Client: The target is a nitroreductase from Nitrososphaerota, possibly a single domain of it: MQPGAFRAILVTKGRKTGKEHAVWLRAVSYDNMVYFSRRNEHSDWLKNALVNHTVRVEWDNRSHSGVASLVTDRVLAQKISELKYPGEERAQEVRIVLQIRLDDMNNG

The starting design is a 69-residue minibinder: MTEEERQRESAAKMLARVADYVREHPDSRRLRRLRRRGERAARRGDFARVWRLYIRAFFVANPNRGDGD

Structure prediction before any mutation:
Amino acid sequence: MQPGAFRAILVTKGRKTGKEHAVWLRAVSYDNMVYFSRRNEHSDWLKNALVNHTVRVEWDNRSHSGVASLVTDRVLAQKISELKYPGEERAQEVRIVLQIRLDDMNNG
Amino acid sequence: MTEEERQRESAAKMLARVADYVREHPDSRRLRRLRRRGERAARRGDFARVWRLYIRAFFVANPNRGDGD
């Protein structure tokens, strides 16, 4: 898996309905993990993933199951912004970052 | 499980979501067409085409795509 930014669909389960919620986001691949980030906590996908940690990430003909967790390391969070927005002012932001450990890539 | 089996499984999940979009937008001939084309592509094993048709269907059903960070 090549490090860097790419477009993917993140699939989460609705907190109240249990129905799948799919959103098109810029993702970051780093150190065999997939990351998503936001400046604030108001997005449904972020809230959903923090309640039900089982998610899917879809790109390049594949749907990958994975487990979401919150990144608490500020150095890692900034590194993800650097990879998401290379050469931009936003690269310096320490955002709210969701880490996805993909079942079929990290269980080896 | 082979890569082809994984791709076929993934395509089935994507097409299931396209079917949901068709149910949610019963007036959309475009979504019905995209679903049929996607199903045909999956039967042929053309999973790259399933992905492309799914993404197109996603944006037909979700036109406010400018919200990504």

How does it sit on the target?

Consultant: Every structure and binding outcome here is computed, with no measurements behind it. The binder mainly uses its first and third helices. On helix 1, Glu3 forms a salt bridge with target Arg62, Ser10 hydrogen-bonds to the backbone of target Ser63, and Lys13 lies against target Arg56. Binder Arg17 pairs with target Glu20 and Glu58.

On helix 3, Trp51, Tyr54, Ile55, Phe58 and Phe59 cover a surface of target strands that includes Ile9, Ala22 and Trp24. The binder ends in a loop, where Asp69 forms a salt bridge with target Arg38.

Client: The first round is K13I. Is that variant expected to keep, gain or lose binding?

Consultant: Likely to gain binding, by a large margin. Isoleucine rests against target Arg56 as lysine did, but without a positive charge, so it plausibly suits the arginine's hydrocarbon stem better. Binder Asp67 also picks up contact with target Leu25. The K13I design becomes the incumbent, the best so far and the base for further mutations.

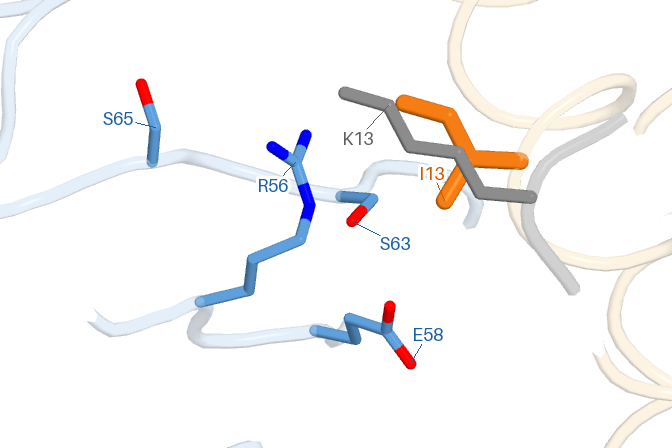
K13I with target Arg56, Glu58, Ser63 and Ser65, showing the old side chain in gray, the new one in orange and target residues in blue. Throughout, dashed lines are the polar contacts of just the one model drawn; the description keeps to bonds found in a majority of the models.

Client: True or false: adding E3D and I13W would outperform the incumbent.

Consultant: False, it is predicted to underperform badly. Binder Glu3 pairs with target Arg62 and binder Ile13 meets target Arg56, but the variant has no reliable placement. Aspartate may be too short for the salt bridge, or tryptophan too bulky for its site; this round cannot separate the two.

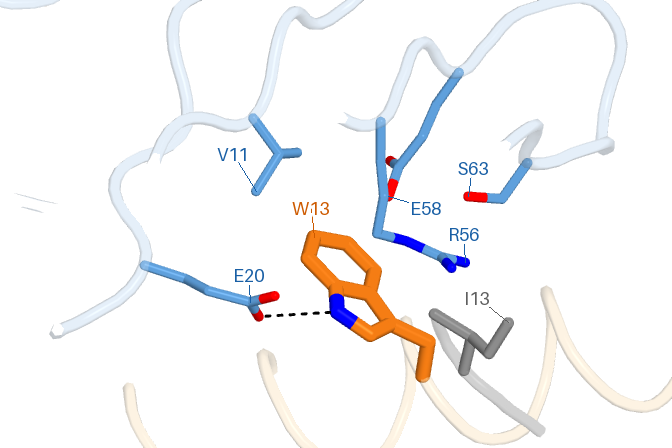
I13W with target Val11, Glu20, Arg56, Glu58 and Ser63.

Client: Is I13Y alone a neutral change as far as binding goes?

Consultant: No, it is expected to be highly detrimental. The compact isoleucine beside target Arg56 gives way to an aromatic ring, and no dependable binding arrangement emerges. Together with the tryptophan variant, this suggests that binder position 13 accommodates large rings poorly.

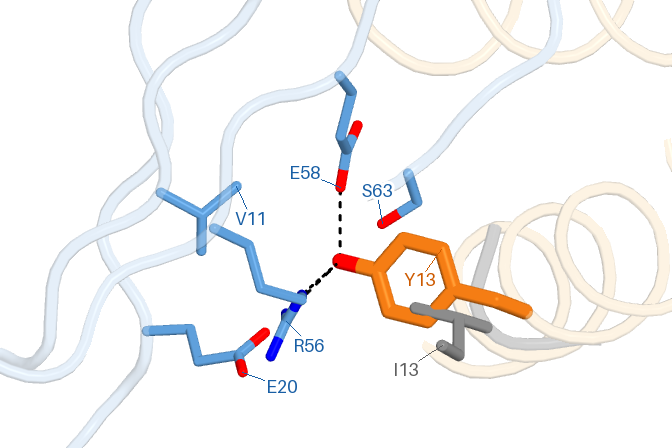
I13Y with target Val11, Glu20, Arg56, Glu58 and Ser63.

Client: Should Q7H with Y54F keep, gain or lose binding?

Consultant: Likely to lose binding. In the incumbent, binder Gln7 grazes target Asn61 and Arg62, while binder Tyr54 lies against target Ile9 and hydrogen-bonds to target Glu58. The variant sits differently, with His7 at target Val51 and His53, and Phe54 on target Leu70 and Thr72. Losing the tyrosine hydroxyl may release an anchor, but either mutation could drive the move.

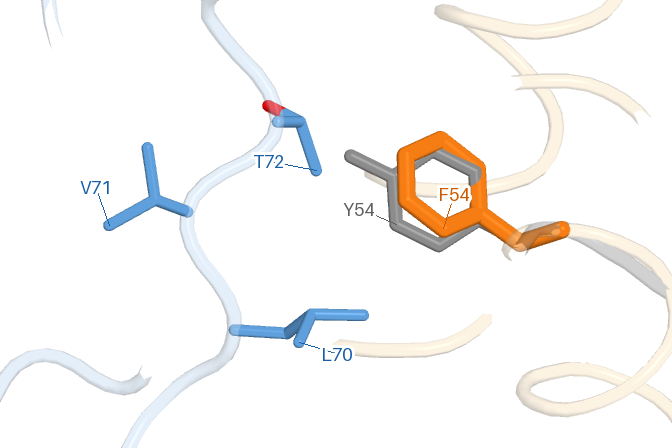
Y54F with target Leu70, Val71 and Thr72, the old binder superimposed on the new pose.

Client: True or false: I55V would bind better than the incumbent.

Consultant: False, its predicted binding is weaker. Binder Ile55 spans target Ile9 and Trp24, whereas valine, a carbon smaller, reaches only Trp24. Poorer coverage of this hydrophobic patch probably outweighs a new contact between binder Gln7 and target Arg62.

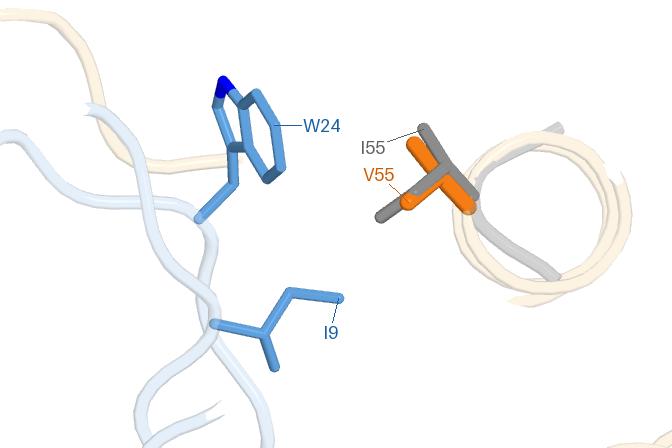
I55V with target Ile9 and Trp24.

Client: Is D67Y, in the binder's tail, neutral?

Consultant: No, it is predicted to be detrimental. Binder Asp67 rests against target Leu25, while tyrosine only skims target Trp24. The ring seems to find no snug site to make up for the lost contact and charge, although binder Ile13 gains contact with target Ser63.

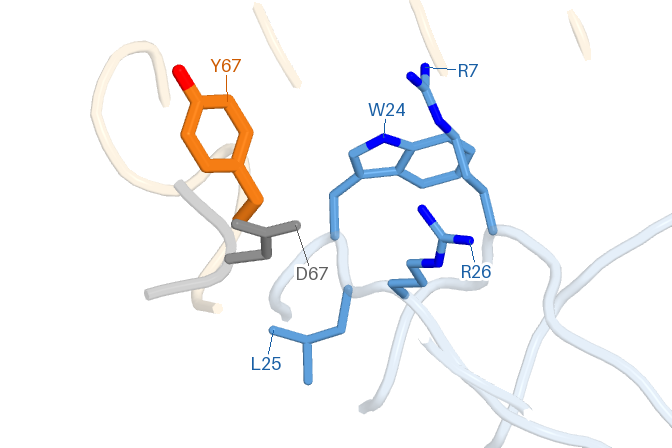
D67Y with target Arg7, Trp24, Leu25 and Arg26.

Client: What is expected of G66S: binding kept, gained or lost?

Consultant: Likely kept, at about the same level. Binder Gly66 makes only glancing contact with target Trp24, and serine does little more with target Val23 and Trp24. Neither appears to add much grip, and the incumbent still carries K13I alone.

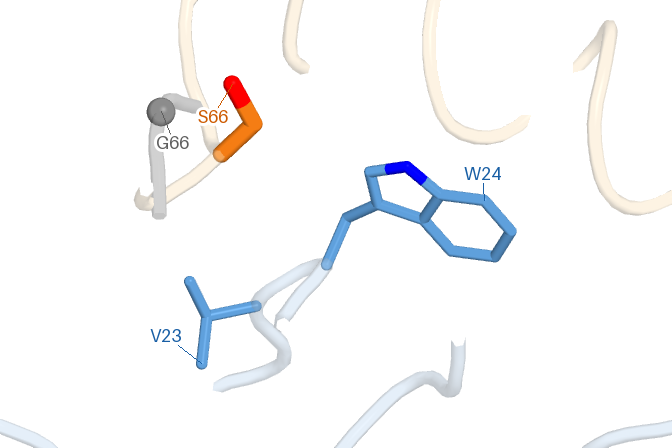
G66S with target Val23 and Trp24.

Client: True or false: H25N with F58V would outperform the incumbent.

Consultant: True, it is predicted to bind better. Binder position 25 is in a loop, with no lasting target contact before or after. Binder Phe58 covers target Ile9, Ala22, Val23 and Trp24, and valine retains only Ile9 and Ala22. Meanwhile binder Trp51 gains target Ile9 and Trp24, and binder Ile55 loses target Ile9.

The smaller side chain may let helix 3 settle so that its tryptophan covers more of the patch, though neither mutation can be credited alone. Both join K13I in the new incumbent.

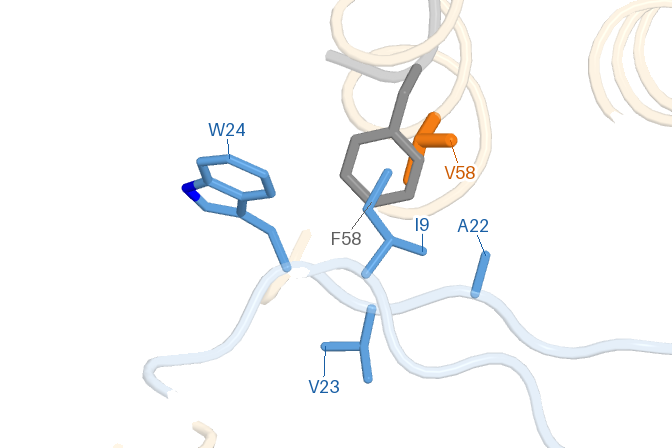
F58V with target Ile9, Ala22, Val23 and Trp24.

Client: Is the pair I55E and F59E neutral for binding?

Consultant: No, it is strongly detrimental in the predictions. Binder Ile55 and Phe59 both lie against target Trp24, and with glutamates there the binder cannot be placed with confidence. Burying charges against an indole ring costs them their surrounding water, a likely explanation, though each mutation's share is unknown.

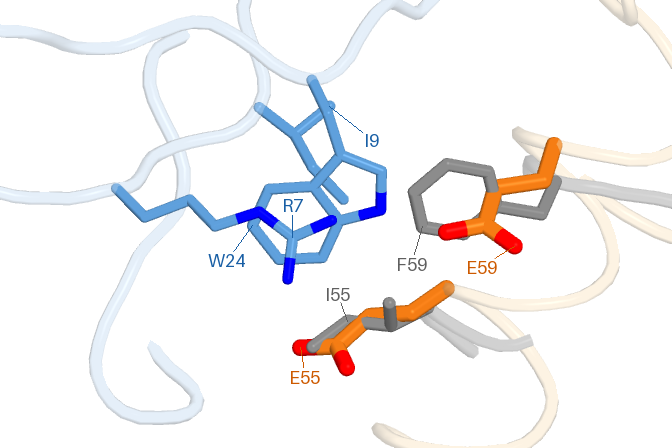
I55E and F59E with target Arg7, Ile9 and Trp24.

Client: Would N64L keep, gain or lose binding?

Consultant: Likely to lose a great deal. Binder Asn64 is a loop residue with no persistent target contact, yet the leucine variant has no trustworthy pose. The contacts do not explain this result.

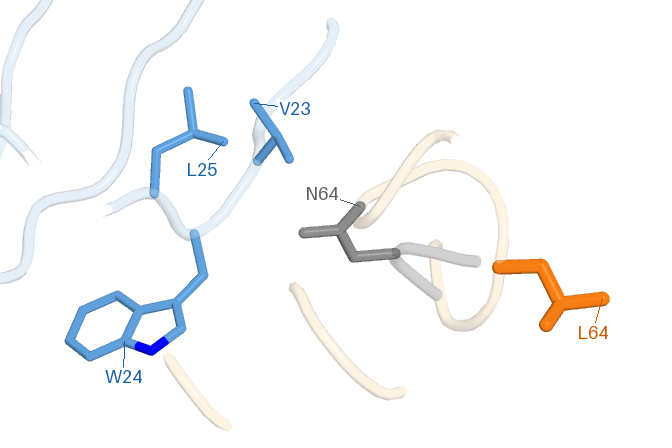
N64L with target Val23, Trp24 and Leu25, the variant superimposed on the earlier design's pose.

Client: True or false: R17M would improve on the incumbent.

Consultant: False, it is expected to fall far short. Binder Arg17 lies against target Val11 and forms salt bridges with target Glu20 and Glu58, despite the like charge of target Arg56 nearby. Methionine is long and flexible but cannot pair with those acids, which may be why no clear pose emerges.

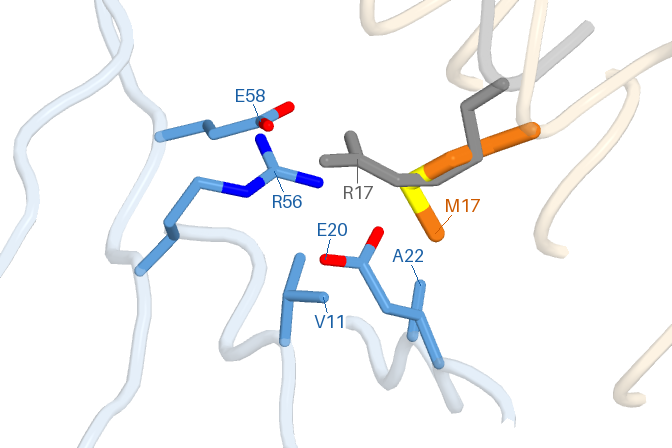
R17M with target Val11, Glu20, Ala22, Arg56 and Glu58.

Client: Is R17I a neutral change?

Consultant: No, predicted binding drops steeply, and the placement is again uncertain. Isoleucine helps at binder position 13, one helical turn away, but the lysine it replaces there has no salt bridge. Here it removes the partner of target Glu20 and Glu58, so a similar swap probably costs much more.

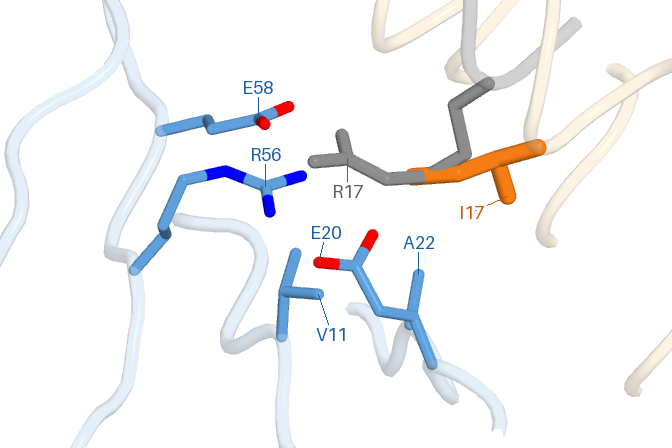
R17I with target Val11, Glu20, Ala22, Arg56 and Glu58.

Client: Is D67A expected to keep, gain or lose binding?

Consultant: Likely to lose binding heavily. In this incumbent, binder Asp67 only brushes target Arg38, Ser43 and Trp45, and the alanine variant has no convincing pose. Such light contacts hardly account for the size of the loss. Since tyrosine also does worse here, the negative charge may matter near the target's arginines.

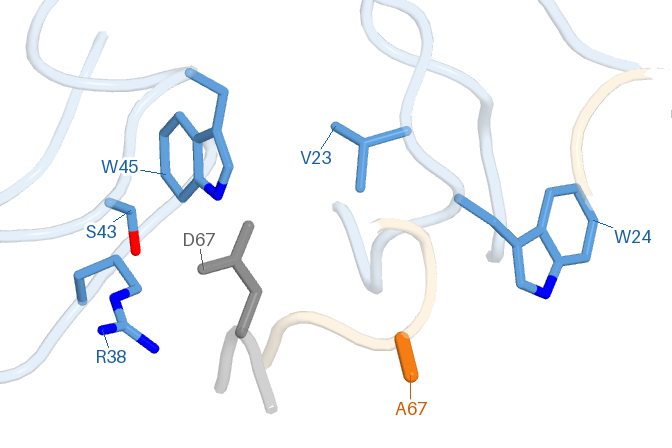
D67A with target Arg38, Ser43 and Trp45, the variant overlaid on the earlier design's pose.

Client: True or false: R17V would outperform the incumbent.

Consultant: False, it is predicted to do far worse, with no reliable docking position. Valine could in principle suit target Val11, but it offers nothing to target Glu20 and Glu58. Methionine, isoleucine and valine all point toward a need for arginine's charge and reach.

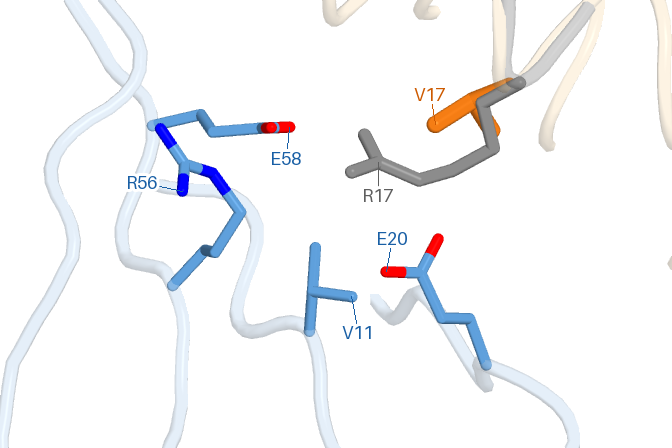
R17V with target Val11, Glu20, Arg56 and Glu58, the variant overlaid on the earlier design's pose.

Client: Is A48N neutral as far as binding goes?

Consultant: No, it is computed to be very detrimental. Binder Ala48, on helix 3, just grazes target Asn61, and the variant's position is unresolved. Asparagine is larger and less favorable in a helix, so crowding or a weakened helix is possible, but the contacts do not settle it.

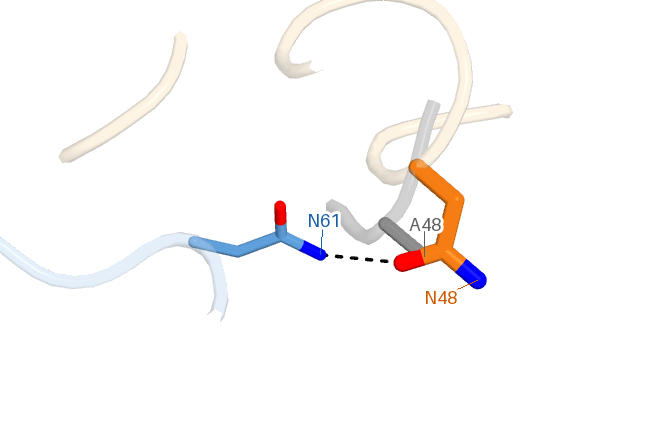
A48N with target Asn61.

Client: Should G66E keep, gain or lose binding?

Consultant: Likely to gain binding. Binder Gly66 has no sustained target contact in the incumbent, whereas glutamate lies against target Ser43 and Trp45. That added packing seems to outweigh the like charge of target Asp44 nearby. Serine may have been too short to do this, though that round used an earlier incumbent. G66E is carried forward.

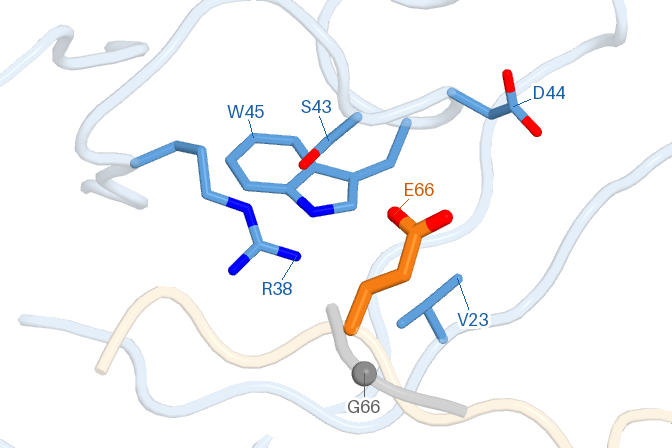
G66E with target Arg38, Ser43, Asp44 and Trp45, the old binder superimposed on the new pose.

Client: True or false: G68R with D69Q would beat this incumbent.

Consultant: False, it is expected to bind far more weakly. Binder Gly68 and Asp69 lightly touch a region containing target Arg38 and Arg95, and the aspartate also approaches target Arg39 and Arg90. The variant has no dependable pose. Adding a positive charge and removing a negative one among these arginines is plausibly unfavorable, but the two effects cannot be separated.

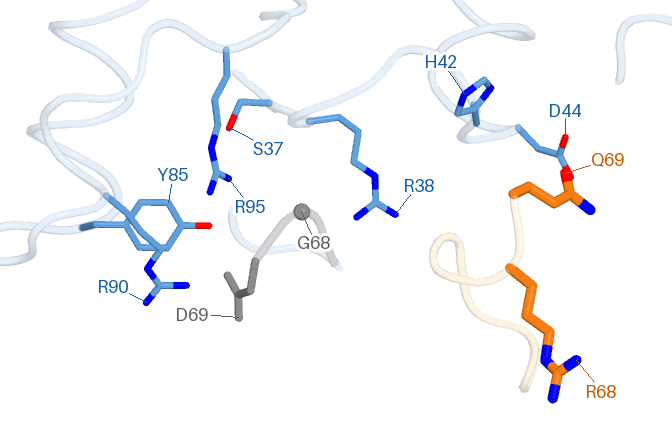
G68R and D69Q with target Arg38, Tyr85, Arg90 and Arg95, the variant overlaid on the earlier design's pose.

Client: Which design is best overall?

Consultant: The one carrying K13I, H25N, F58V and G66E: MTEEERQRESAAIMLARVADYVRENPDSRRLRRLRRRGERAARRGDFARVWRLYIRAVFVANPNREDGD

It is predicted to bind far better than the start, with a confidently modelled interface. In that complex, binder Glu24 forms a salt bridge with target Lys19. Binder Asp67 pairs with target Arg7 and hydrogen-bonds through its backbone to target Arg38, which fits the idea that its charge matters.

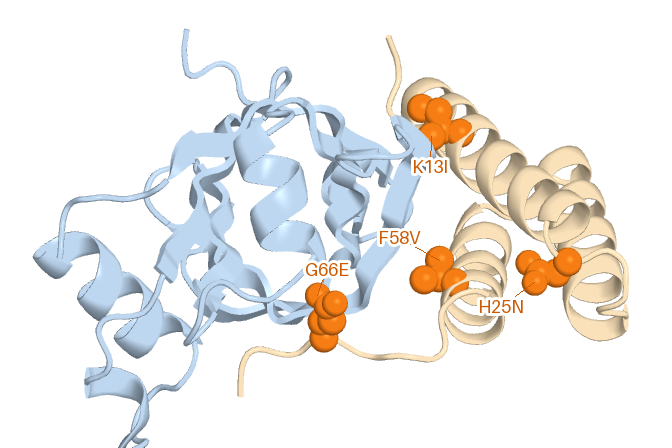
The whole final complex, with the target in pale blue, the binder in pale orange and the side chains that differ from the start as orange spheres.

Client: What does this target want from a binder?

Consultant: On helix 1, the predictions favor arginine at position 17 to pair with target Glu20 and Glu58, and a compact hydrophobic residue at 13 beside target Arg56. Binder Glu3 and Ser10 retain their polar links to target Arg62 and Ser63.

On helix 3, they favor hydrophobic cover for target Ile9, Ala22 and Trp24, supplied by binder Trp51, Ile55, Val58 and Phe59, with the valine supported only alongside H25N. Binder Tyr54 adds a hydrogen bond to target Glu58. They also favor an acidic tail, with Glu66 against target Ser43 and Trp45, and Asp67 by target Arg7.

In the binder, they argue against aromatic rings at 13, hydrophobic replacements at 17, a shorter side chain at 55, glutamates together at 55 and 59, and a more positive tail. Binder Ala48 and Asn64 also look worth keeping: a residue with little target contact is not necessarily free to change.